Scientist: The target is a DUF3310 domain-containing protein: MTEKVSFKFSEDKILKELYDYISATYKGHYSTNQFQSTEFIIDCGHGEGFMLGNIIKYAQRYGKKNGLNRSDLLKVAHYAIMALHINQMQNENGEIDDANK

The starting minibinder is: GEEEEAEEALELFEEAEKDDGKADIGFVGAAAIDPDDEKEVKVAKALIKLAIKEAKKHPKGSKEKRFYLLVIAATAQSYGFEDVNVFEIAKQ

In silico complex, binder last:
């Protein structure tokens, strides 16, 4: 039903790669303790700052410690998805005026 | 050593808490530059032990206990410590 988009920058393939990367963190590197720590940070109202701080951290690592490490970019994208999730929660709670953007 | 550095790190979190709205404690906890640095890892573990000790001094549900639990959660998450369960610590 959805029209097929002709992606110019491999967005469909990279989104699939990101999906697989994130899915693997639930299976191979899953830790209940880590998810609960993340949930606690979000519940305290500090989730956005935490996700943004991690975006900056892994962006700064890219090209320095392990060279042009693709996993640093995947981490940046993953934290950006988490930040979008938090933004969505805040809109649903009426905490920010994002309805017209 | 690590214990003194952990006390200094905790003071940074406490200063951020006092400046409510000016500094984000979550951002402070995420700002580790190299989570693989052996010295930083040792300081982070000492910080978690210190924060657990401080959290136990406060009643469940208190603002003070939540602050120390937040320090624990942010530090453990930033350094990838899988053996730290913030909700189990909250019960202590």

Nothing here is measured, as all structures and effects on binding are a model's predictions.

What does E82→D + F87→L do to the binder?

Colleague: It comes out about level with the start in the prediction, so neither mutation is kept. D82 retains the backbone hydrogen bond to target N33. The smaller L87 still rests against target Q36 but loses F40, while the binder's P35 and D36 pick up target K57 and K65.

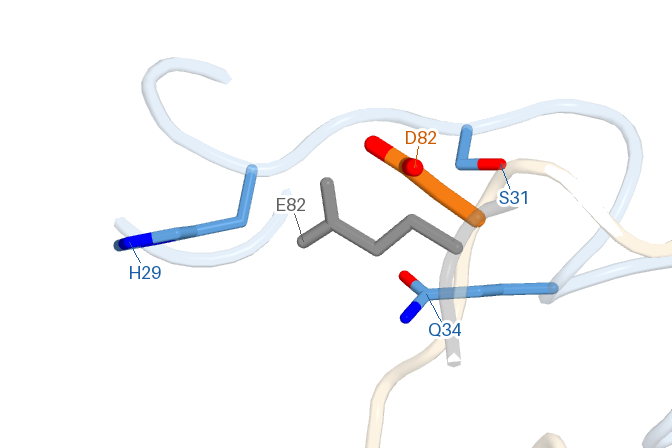
E82→D near target H29, S31 and Q34, with the old side chain gray, the new one orange and target residues blue. Throughout, dashed lines are the polar contacts of just the one model drawn; the text goes by what most predictions agree on, which may be fewer bonds.

Scientist: What about F27→L + A73→L?

Colleague: That design falls far behind in the prediction. Binder F27 normally lies across target G49, L52, G53 and I56, and A73 against S37, F40 and I41. The mutant has no reliable placement on the target, so a lost ring and crowding at 73 are only possible explanations.

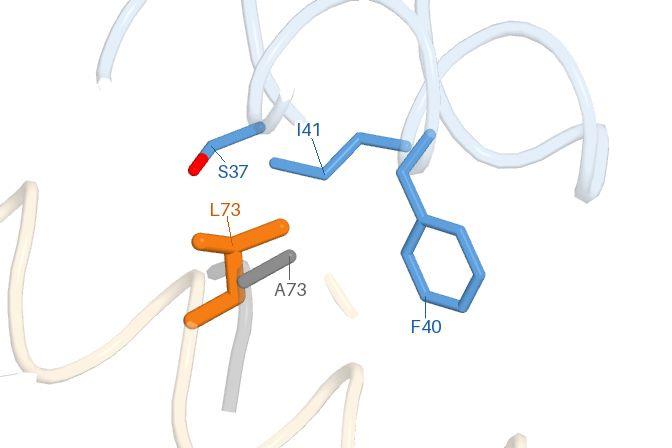
A73→L beside target S37, F40 and I41.

Scientist: And F27→Y + E82→I?

Colleague: The prediction is roughly a tie, so the start remains the working design. Tyrosine's ring covers target G49, G53 and I56, though not L52. I82 keeps the backbone bond and adds contact with target Y30 and Q34, without a net benefit for the pair.

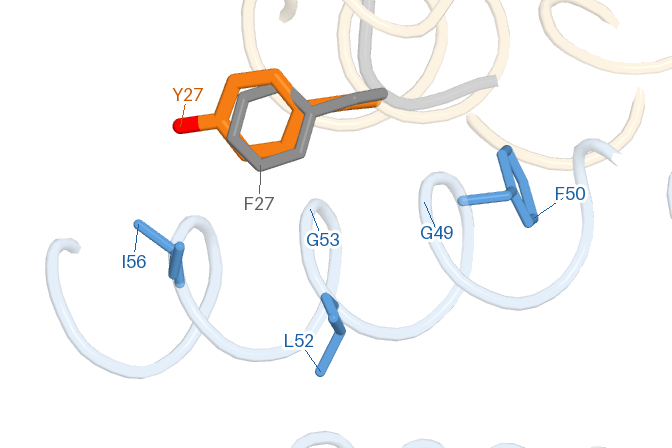
F27→Y among target G49, F50, L52, G53 and I56.

Scientist: How does Q77→V + F87→L fare?

Colleague: It comes out ahead in the prediction and becomes the working design. In binder helix 4, V77 gives up glutamine's hydrogen bonds to target Q34 and T38, keeps F50 and adds S37. Neighboring A76 gains a backbone bond to target Q34, and L87 again loses F40. A compact nonpolar residue may suit the surface beside F50, though neither mutation is tested alone.

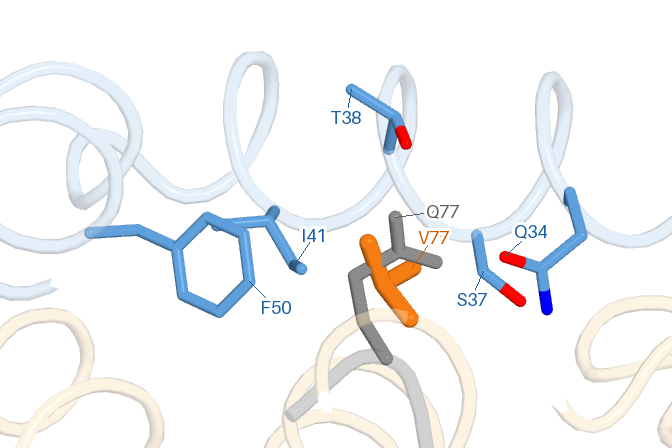
Q77→V with target Q34, S37, T38, I41 and F50.

Scientist: What happens with V77→A?

Colleague: The prediction puts it behind the working design. Alanine still meets target F50 but cannot reach S37, and binder A76 loses its bond to Q34. Valine's extra methyl groups probably help seat the helix.

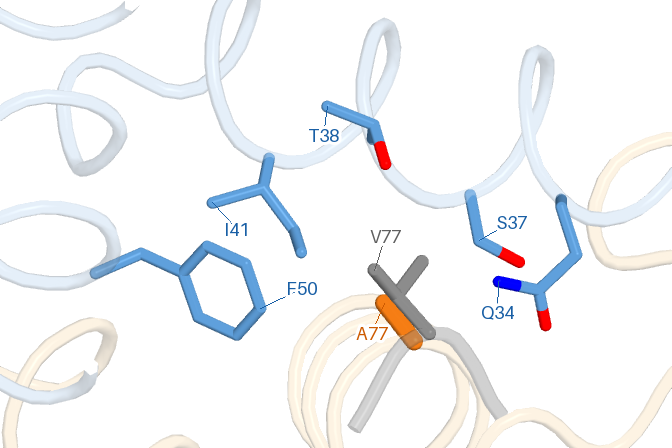
V77→A with target Q34, S37, T38, I41 and F50.

Scientist: And A74→Y + F81→M?

Colleague: This pair comes out behind in the prediction. Y74 adds target I41 and H46 to its F50 contact, and M81 preserves a backbone bond to Q34, but binder A30 loses its backbone bond to K57. Tyrosine may be too bulky, or the ring at 81 may matter.

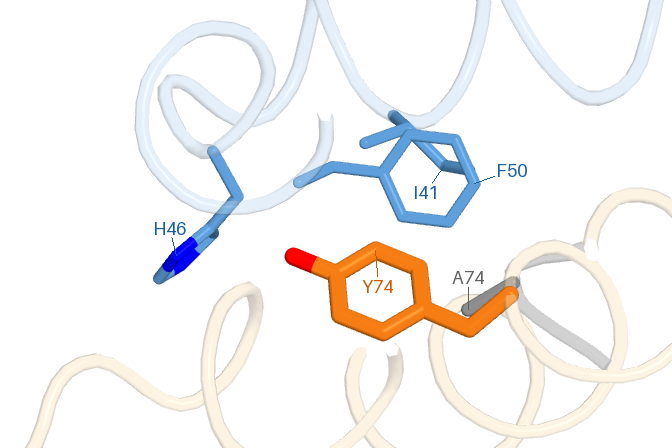
A74→Y beside target I41, H46 and F50.

Scientist: What does D24→S + F27→D do?

Colleague: It lands behind in the prediction. The loop's hydrogen bond from D24 to target H46 disappears, as do F27's contacts from helix 2, and binder A30 loses its packing too. A short, charged aspartate is probably a poor replacement for a ring on that nonpolar patch, although either mutation could contribute.

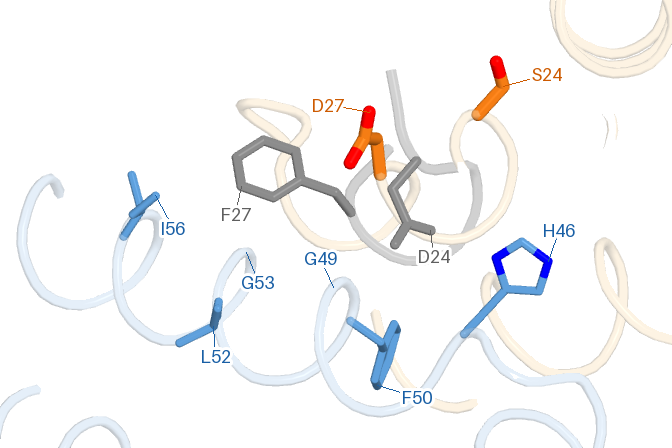
D24→S and F27→D with target H46, G49, F50, L52, G53 and I56.

Scientist: How about G26→L + E82→D?

Colleague: In the prediction, it falls behind. Binder G26 grazes target H46, G49 and F50, whereas leucine only brushes G49, and nearby F27 and A30 shed contacts. D82 keeps its backbone bond, which suggests that bulk at 26 displaces helix 2.

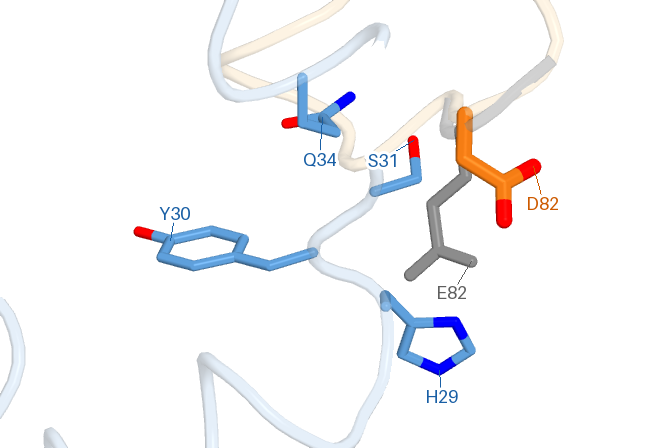
E82→D near target H29, Y30, S31 and Q34.

Scientist: And G26→V + S78→I?

Colleague: The working design stays ahead of it in the prediction. I78 turns serine's glancing contact with target F50 into packing, but V26 makes no lasting contact, and binder F27 loses target L52 and I56. That again hints at little room for a side chain at 26.

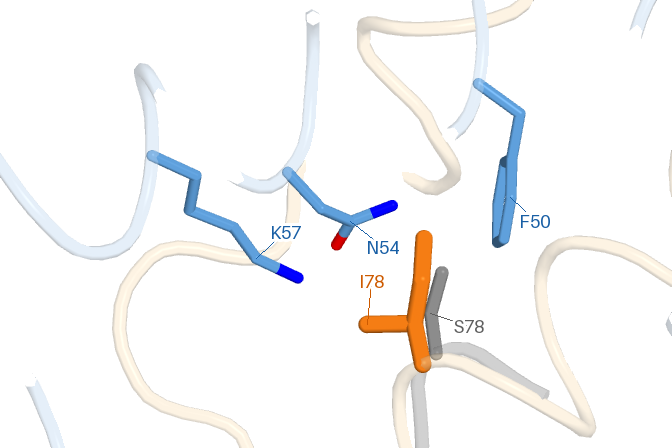
S78→I beside target F50, N54 and K57.

Scientist: What comes of G21→A + I33→S?

Colleague: The pair comes out ahead in the prediction, and both loop mutations join the working design. I33 only skims target K57, while serine hydrogen-bonds to it and binder A30's backbone bond to that lysine is lost. A polar partner plausibly suits K57. Position 21 has no persistent target contact either way, but an indirect effect remains possible.

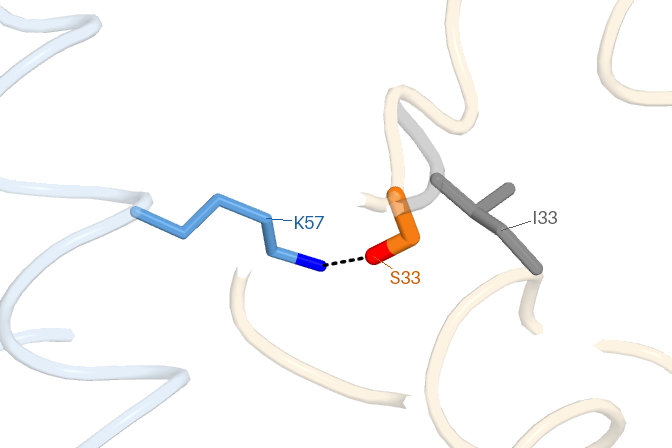
I33→S beside target K57.

Scientist: What about A76→L?

Colleague: It ends up behind in the prediction. Leucine leans on target S37 but forfeits the backbone bond to Q34. The larger side chain may shift the local backbone, and a new bond from binder V84 to target N33 apparently does not compensate.

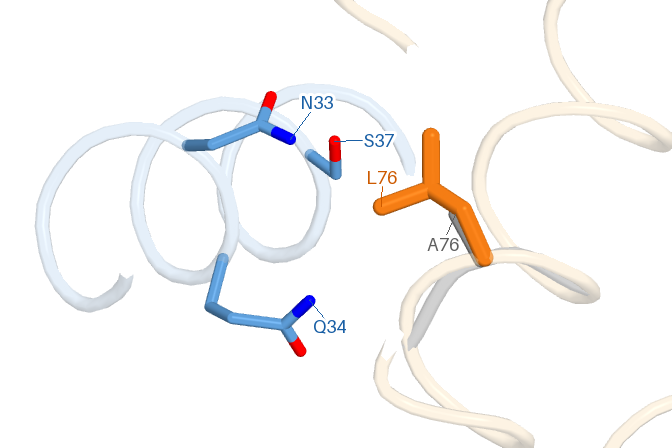
A76→L with target N33, Q34 and S37.

Scientist: And R66→K?

Colleague: The predicted result is about even, so R66 stays. Arginine lies against target C44, while lysine only brushes F40, suggesting that this C44 contact contributes little.

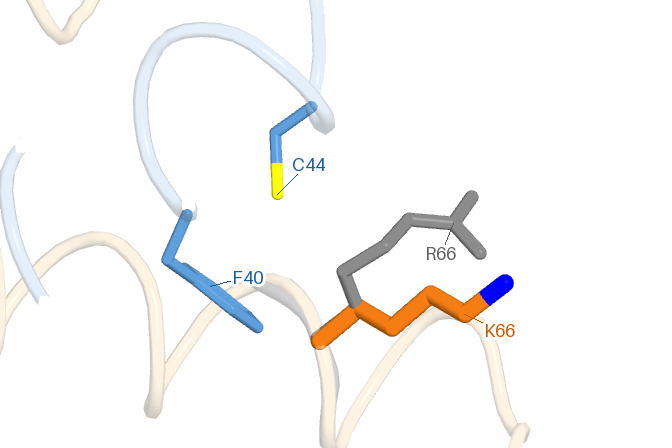
R66→K near target F40 and C44.

Scientist: How does A30→M + S33→T compare?

Colleague: It comes out behind in the prediction. T33 preserves the hydrogen bond to target K57, but M30 keeps only F50 from alanine's contacts with target F50, G53 and N54. Methionine seems too long for this close approach of helices, though threonine's share is unknown.

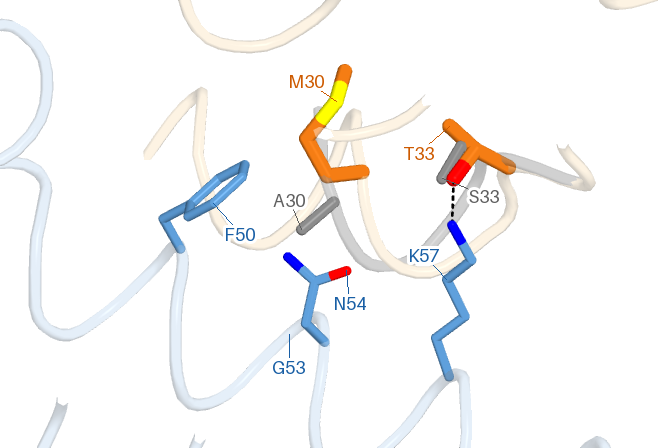
A30→M and S33→T with target F50, G53, N54 and K57.

Scientist: What about A73→R + F81→K?

Colleague: The prediction places it far behind. R73 hydrogen-bonds to target S37 and trades I41 for F40. K81 loses the backbone bond to target Q34, and neighboring E82 loses its own to N33. Long, charged side chains may disrupt the helix packing, the loop or both, despite a new salt bridge from binder R66 to target D43.

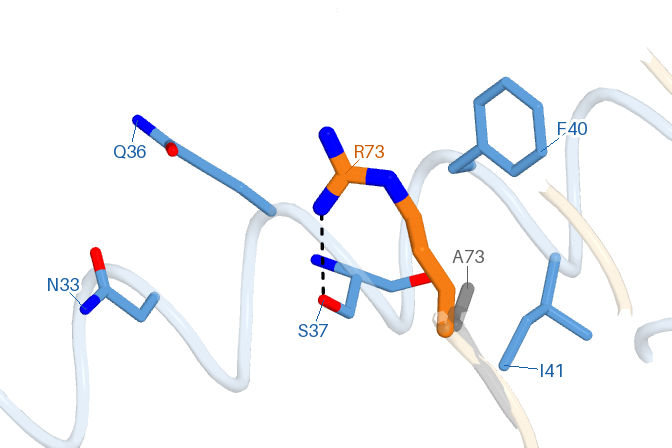
A73→R among target N33, Q36, S37, F40 and I41.

Scientist: And V84→I?

Colleague: It is essentially level in the prediction, so V84 remains. Either loop residue only grazes target N33 and S37, which probably leaves the added carbon little to do.

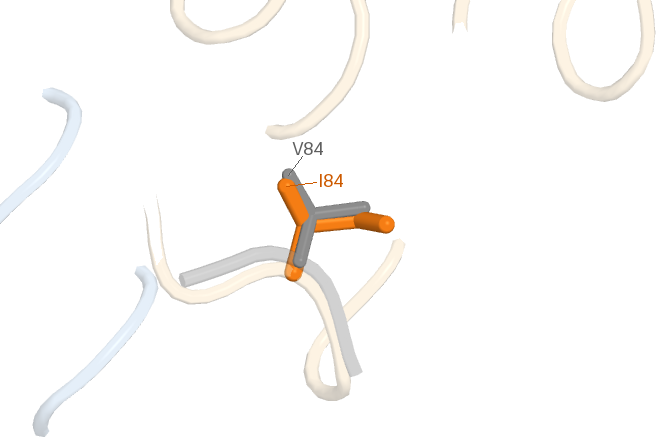
V84→I, with no target residue close enough to draw.

Scientist: What does A74→I do?

Colleague: This mutation comes out ahead in the prediction and is kept. Isoleucine retains target F50 and also reaches I41, probably filling nonpolar space that alanine leaves empty. Tyrosine reaches I41 too, yet its paired design falls behind, so shape may matter as well as reach.

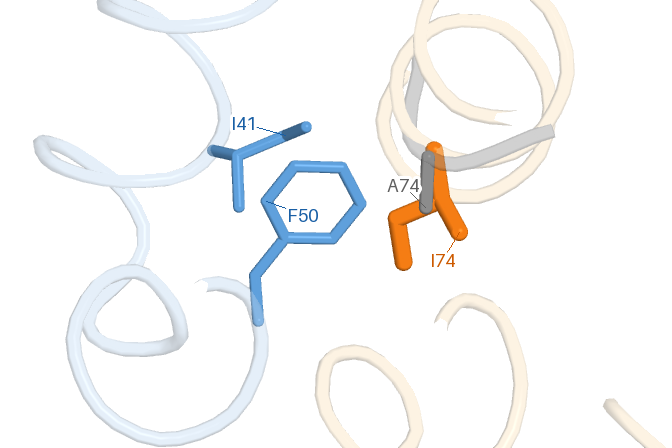
A74→I beside target I41 and F50.

Scientist: Which design is best overall?

Colleague: The one carrying G21→A + I33→S + A74→I + Q77→V + F87→L, which comes out far ahead of the start in the prediction and has a confidently modelled interface. Its sequence is: GEEEEAEEALELFEEAEKDDAKADIGFVGAAASDPDDEKEVKVAKALIKLAIKEAKKHPKGSKEKRFYLLVIAITAVSYGFEDVNVLEIAKQ

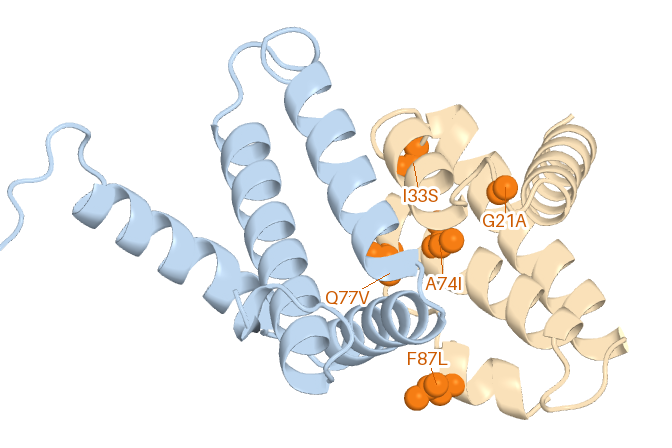
The final complex, with the target pale blue, the binder pale orange and side chains that differ from the start as orange spheres.

Scientist: So what does this target want from a binder?

Colleague: The predictions favor closely fitted nonpolar packing. On binder helix 2, that means an aromatic ring at 27 over target G49, G53 and I56, with small residues at 26 and 30. On helix 4, it means branched I74 and V77 against the target's S37, I41 and F50 surface, with alanine at 73 and 76.

Around that core, they favor polar partners: binder D24 for target H46, S33 for K57, and D34 and D36 for the basic R61 and K65 patch, plus backbone bonds to target N33 and Q34. They argue against bulk at 76 and, less certainly because the mutations come in pairs, bulk at 26, 30 or 73 and charge at 27, 73 or 81.